The target was the KEOPS complex Pcc1-like subunit from a Candidatus Bathyarchaeota archaeon.

Target sequence: MSTKELRKITVEIPFKNEDTALIIYKSILPEITNKKSRRNQVKAKIKNNKIILAFYSRKTTMIRALCNSYIRWILSIVKVLEVLSQ

Starting nanobody, numbered sequentially along the chain: EVQLVESGGGLVQAGGSLRLSCAASGSISSTFIEGWYRQAPGKQRVVVASIFRSGVTAYSNSVKGRFTISRDNAKNTVYLQMNSLKPEDTAVYYCWLQDLSSGDYWGQGTQVTVSS

Folding the sequences together gives this model.
């Protein structure tokens, strides 16, 4: 009945500078820490100008959905920050 | 589904102040970024202020020091305090919310007119 094989995808996202990476990291961190699912996990760390995301799930379709949601959201933040730097 | 309703626009003389409000209602699974855009006559809609989930705020150079974005979590409302208004601030102001799960939502806009 139960197969406990967790699948993992790791994504490294470089940003223009450390300030941009930090703003984005601080923006996503509350979602990661406050909406933790026992079946689906998103972990994040920041190193210099990079954010490293790891996605865990038993289902590949769920990993794709999680990854797409976070990447779409991060791109929206980047777009806002680019406009506001003008 | 999320609905955003702006209020607080109007006519004001240069140097004056206005406070815009944006009340959010409906099902929001998460609120990660909110902001105010404006569209002046004949121009593109551009973001002027944003508030991130972390509490960090960011402003366009044209409004920095004059405008302040804030939110009241109990009322699910975002505010834009606009001080030292200039005729160049004349525009329709839209509130905007991006939810992680469901994408972008926009208010219908509130007119701000600054007379010289």

All structures and binding effects described here are computed predictions, not measurements.

The first round made F32L in CDR1, and predicted binding was greatly improved. Phe32 had packed on target Trp73, whereas Leu32 reached both Trp73 and Ile77. The binder's Ile33 also picked up target Ser76, Arg53 picked up Ser27, and the backbone of Leu100 hydrogen-bonded to Trp73. The smaller side chain probably let the loops settle closer. This design became the baseline.

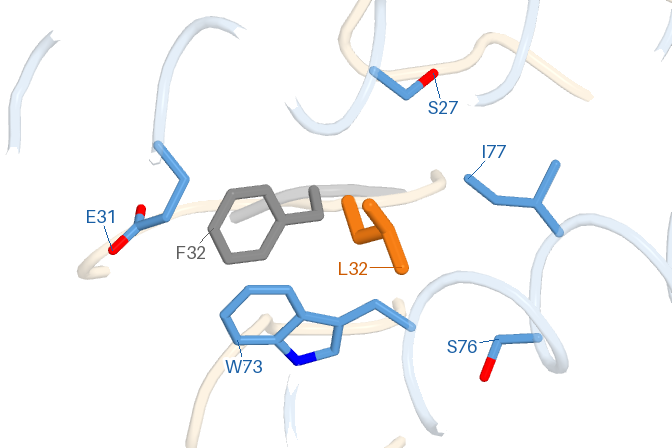
F32L near target Trp73 and Ile77, with the old side chain gray, the new one orange and target residues blue. The close-ups each come from a single predicted structure, whose polar contacts are dashed; only those that persist from model to model count as bonds in the text.

R53H, in CDR2, came out far behind in the prediction. Arg53 had lain against target Ser27 and Pro30 and formed a salt bridge with Glu31. The variant could not be placed with confidence, perhaps because histidine is shorter and mostly uncharged.

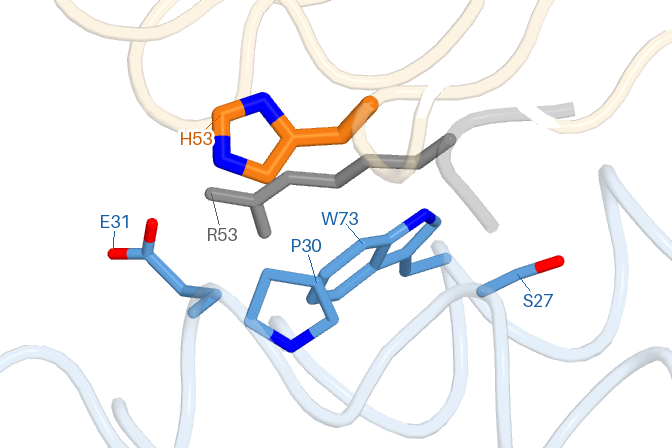
R53H with target Ser27, Pro30, Glu31 and Trp73.

Q98T/L100Y, in CDR3, was predicted to be very harmful. Thr98 lost the hydrogen bond that Gln98 had made to target Ser76. Tyr100 kept Glu31 and Trp73 and added Ser69, but gave up the backbone hydrogen bond to Trp73. Either loss could have been responsible.

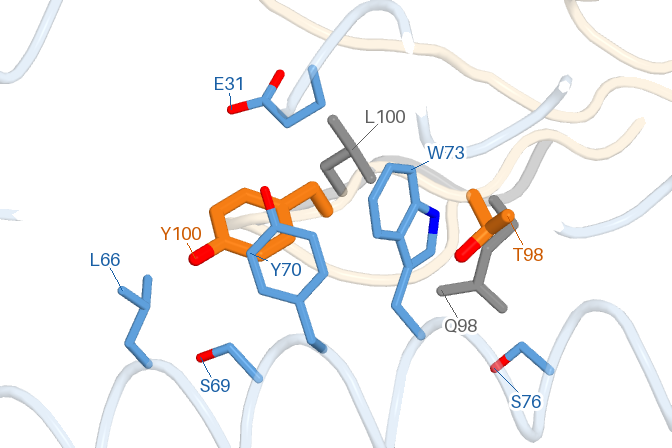
Q98T/L100Y near target Glu31, Ser69, Trp73 and Ser76.

With S30D in CDR1, predicted binding was sharply reduced. The binder's Ser30 had made no lasting contact, yet the variant had no reliable pose. The old contacts did not explain this, though an acid may have been repelled by the nearby target Glu31.

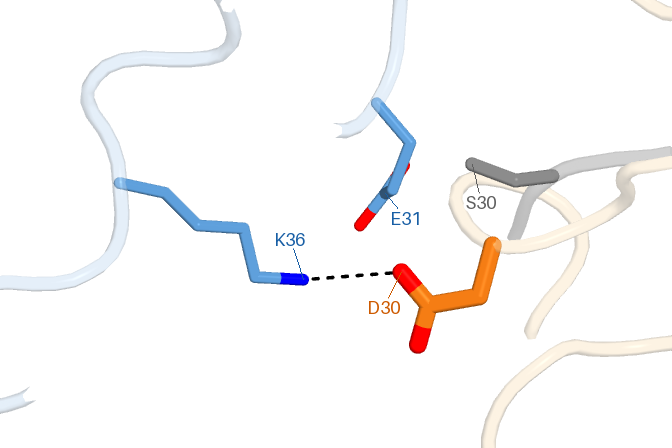
S30D with target Glu31 and Lys36.

The next round, F52W in CDR2, fell far behind in the prediction. Phe52 had occupied a hydrophobic patch formed by target Ile23, Ile77, Val80 and Leu81. Tryptophan left the pose uncertain, suggesting that the patch had no room for a larger ring.

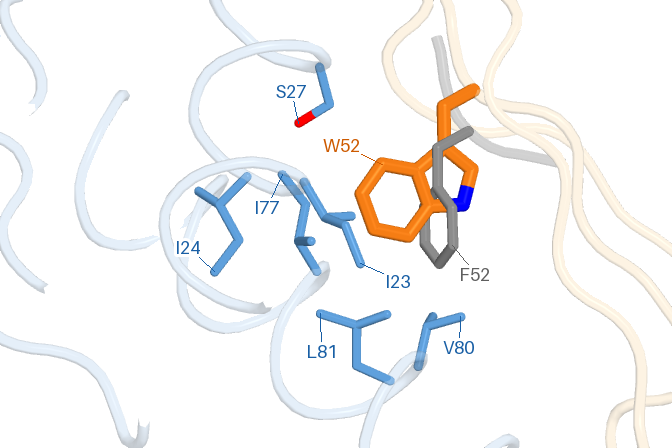
F52W among target Ile23, Ile77, Val80 and Leu81.

S50N/Y59W, also in CDR2, greatly reduced predicted binding. Ser50 had only grazed target Val80 and Leu84, and Tyr59 had grazed Leu84. No dependable pose emerged. Both replacements were larger and may have crowded this edge, but their effects could not be separated.

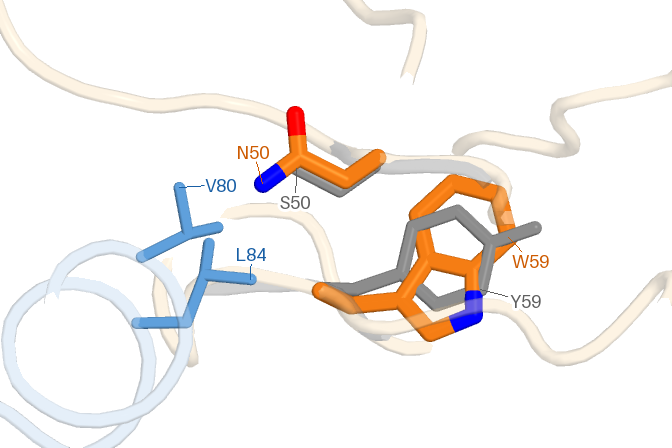
S50N/Y59W laid onto the earlier design's pose, beside target Val80 and Leu84.

L32R/Y59R was predicted to do considerable harm. It replaced the leucine packed on target Trp73 and Ile77, along with the tyrosine brushing Leu84, and the complex could not be modelled confidently. A charge against these nonpolar residues was a plausible cause, although neither arginine was tested alone.

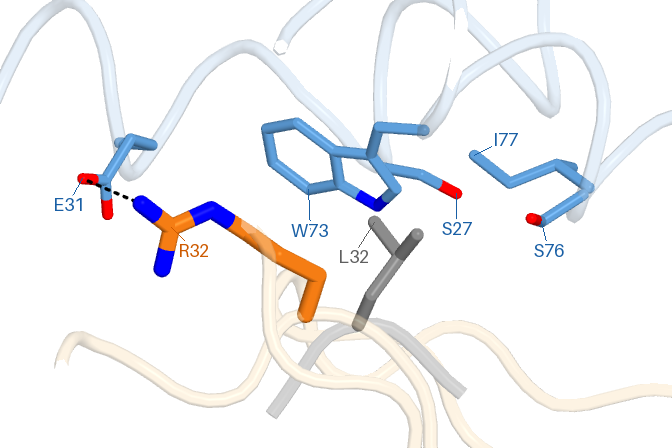
L32R near target Ser27, Trp73 and Ile77.

S50T/L100W came out well behind the baseline in the prediction. Thr50 packed more fully on target Val80 and Leu84. Trp100 lay against Ser69, Tyr70 and Trp73, without leucine's Glu31 contact or backbone hydrogen bond. The binder's Leu32, Phe52 and Arg53 each lost a contact too. The bulky ring may have displaced the loops, though threonine's share was unknown.

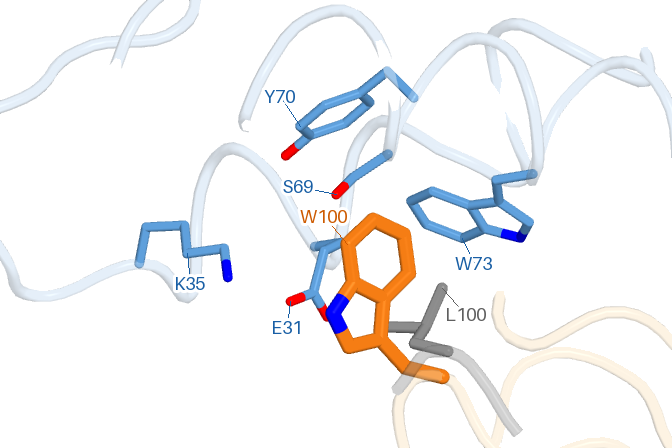
L100W with target Glu31, Ser69, Tyr70 and Trp73.

For R53L, predicted binding was reduced. Leu53 packed on target Pro30, Glu31 and Trp73 but could not form arginine's salt bridge. The binder's Ser30 gained a hydrogen bond to Glu31, while Leu32, Phe52 and Ser54 slipped off Ile77, Ile23 and Lys26, respectively. Nonpolar packing apparently replaced only part of what arginine supplied.

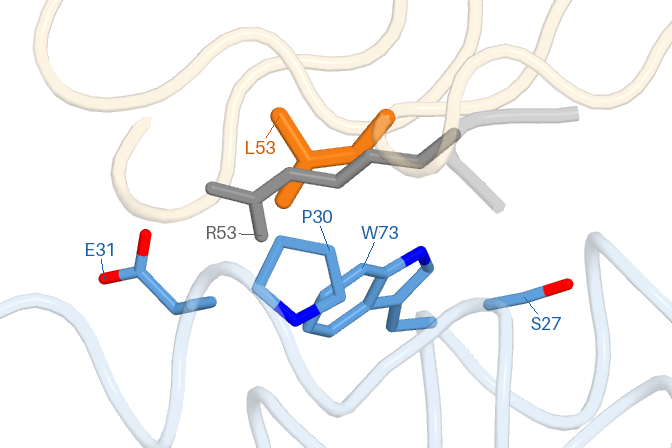
R53L with target Ser27, Pro30, Glu31 and Trp73.

L100V came out ahead in the prediction and was carried into the baseline alongside F32L. Like leucine, Val100 packed on target Glu31 and Trp73 and made the backbone hydrogen bond to Trp73. The contacts therefore did not explain the gain; a compact, branched residue may simply have fitted with less strain.

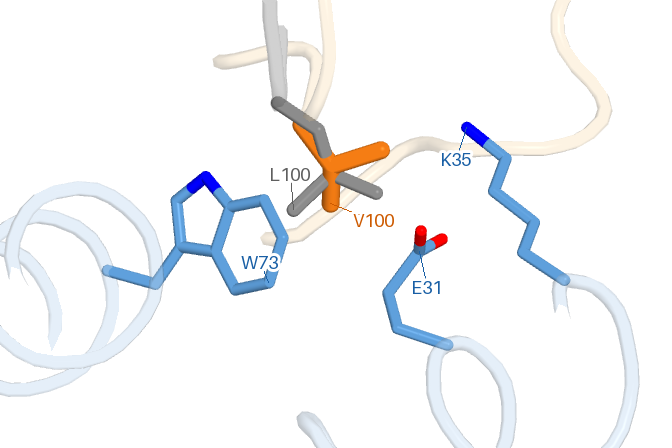
L100V with target Glu31, Lys35 and Trp73.

I33Y/Y59G was predicted to be strongly harmful. Ile33, in CDR1, had sat against target Ser76 and Ile77, while Tyr59 had only skimmed Leu84. The variant's placement was uncertain. Tyrosine may have been too large against the helix, or glycine may have loosened the nanobody's fold.

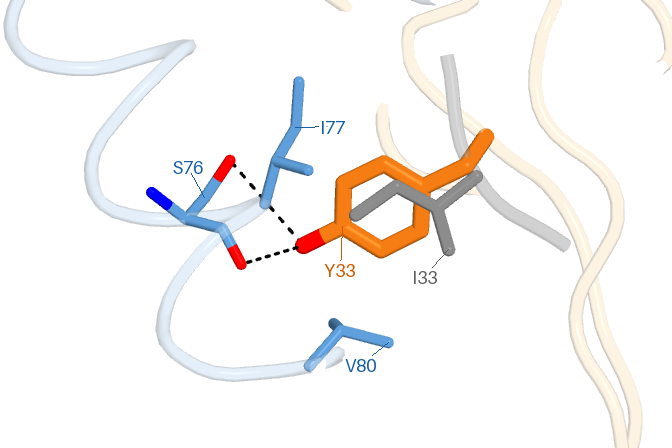
I33Y with target Ser76, Ile77 and Val80.

A large drop in predicted binding followed S54R in CDR2. Ser54 had touched target Lys26 and made a backbone hydrogen bond to Ser27; Arg54 lay on Leu29 and Pro30 instead. Despite new contacts elsewhere, the binder's Leu32 lost Ser27 and Ile77, and Val100 lost Glu31. The long side chain seemed to shift the binder.

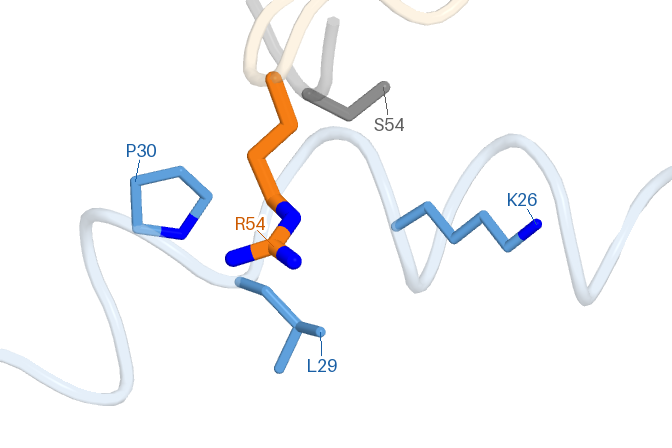
S54R with target Lys26, Leu29 and Pro30, the old binder laid onto the new pose.

S54Y/Y59A left the design far behind in the prediction. Tyr54 packed on target Pro30, Glu31 and Trp73 and hydrogen-bonded to Glu31, but abandoned serine's contacts. Ala59, like tyrosine, just brushed Leu84. The binder's Leu32 again lost Ser27 and Ile77. The resemblance to S54R pointed to bulk at position 54, without clearing Y59A.

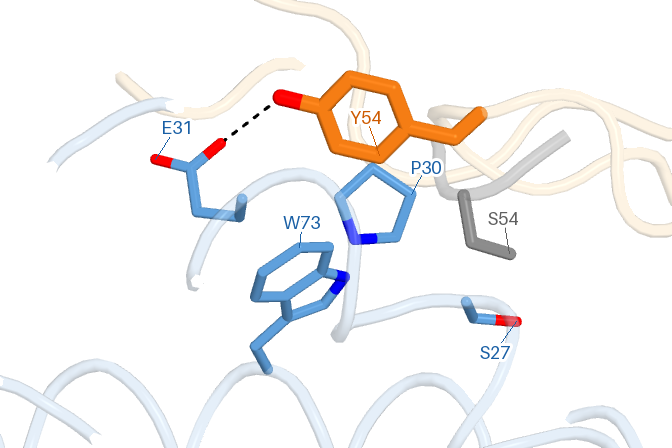
S54Y with target Ser27, Pro30, Glu31 and Trp73, the old binder laid onto the new pose.

T31V/S102F, spanning CDR1 and CDR3, was predicted to be helpful, and both substitutions joined the baseline. Neither position held a steady target contact before or after, so the interface offered no explanation. An effect on loop shape was possible, but neither substitution could be credited alone.

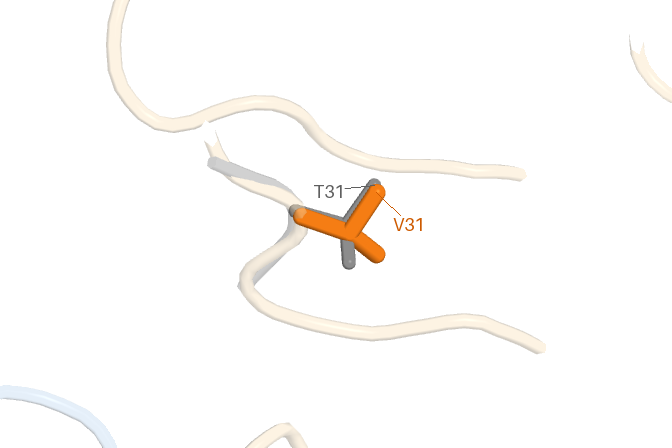
T31V, with no target residue close enough to be drawn.

With V100R, predicted binding was heavily reduced. Arg100 formed a salt bridge with target Glu31 but lost valine's packing and the backbone hydrogen bond to Trp73. The binder's Leu32 and Arg53 also lost contacts. As with the aromatic replacements here, a large side chain appeared incompatible with the close fit at Trp73.

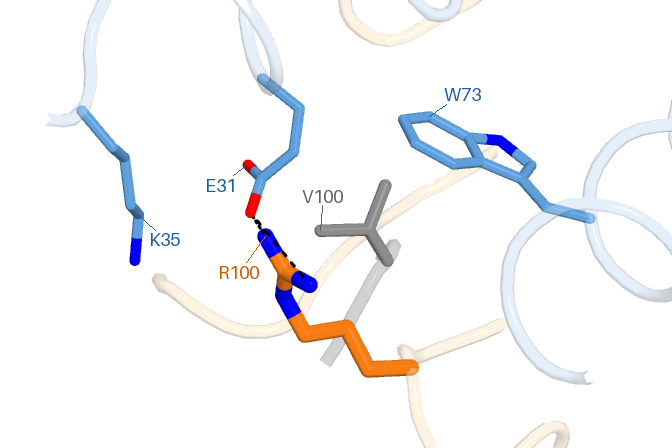
V100R with target Glu31, Lys35 and Trp73.

R53G was predicted to be highly harmful. Arg53 had bridged to target Glu31, packed on Ser27 and Pro30, and hydrogen-bonded to the Ser27 backbone. Gly53 retained none of this, and the binder's Leu32 and Ser54 also let go of Ser27. Together with the histidine and leucine results, this suggested that arginine's reach and charge anchored the loop.

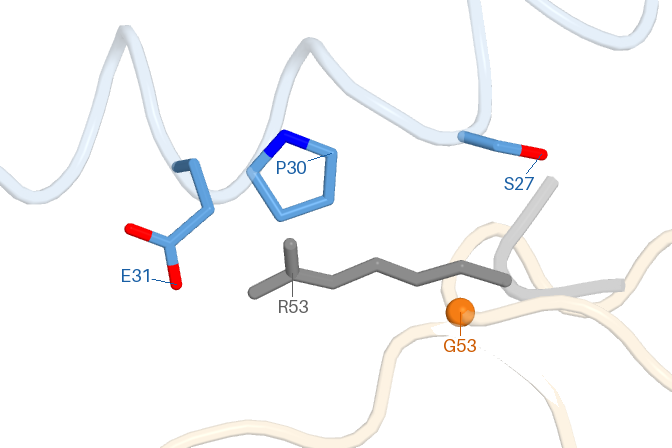
R53G with target Ser27, Pro30 and Glu31.

The best design overall carried T31V/F32L/L100V/S102F. It came out far ahead of the starting nanobody in the prediction, with a confidently modelled interface.

Final sequence: EVQLVESGGGLVQAGGSLRLSCAASGSISSVLIEGWYRQAPGKQRVVVASIFRSGVTAYSNSVKGRFTISRDNAKNTVYLQMNSLKPEDTAVYYCWLQDVSFGDYWGQGTQVTVSS

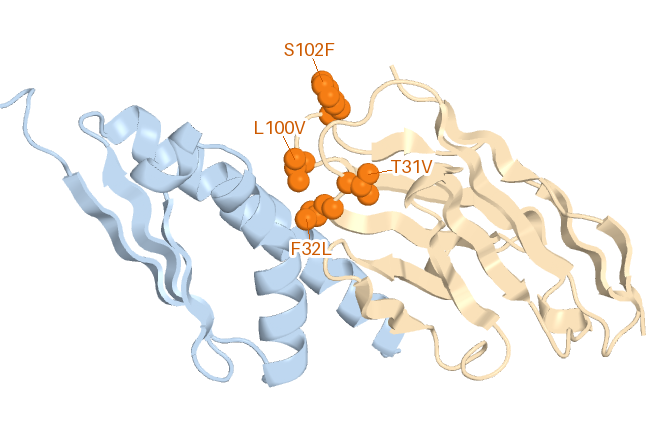
The final complex, with the target pale blue, the binder pale orange and side chains that differ from the start as orange spheres.

Overall, the predictions favored a close, largely hydrophobic fit to two helical stretches of the target. The binder's Phe52 covered target Ile23, Ile77, Val80 and Leu81, while leucine at 32 and valine at 100 suited Trp73, the latter keeping its backbone hydrogen bond. Ile33 rested on Ser76 and Ile77. Trp96 on Val80 and framework Val47 on Val83 and Leu84 extended this surface but were never varied.

Among polar contacts, the predictions favored Arg53 paired with target Glu31 and a small serine at 54 beside Lys26 and Ser27. Gln98, hydrogen-bonded to Ser76, was changed only in a losing pair, as were Ile33, Ser50 and Tyr59. The predictions argued against aspartate at 30, replacing Arg53, and added bulk at 52, 54 or 100, even when that bulk brought a new hydrogen bond or salt bridge.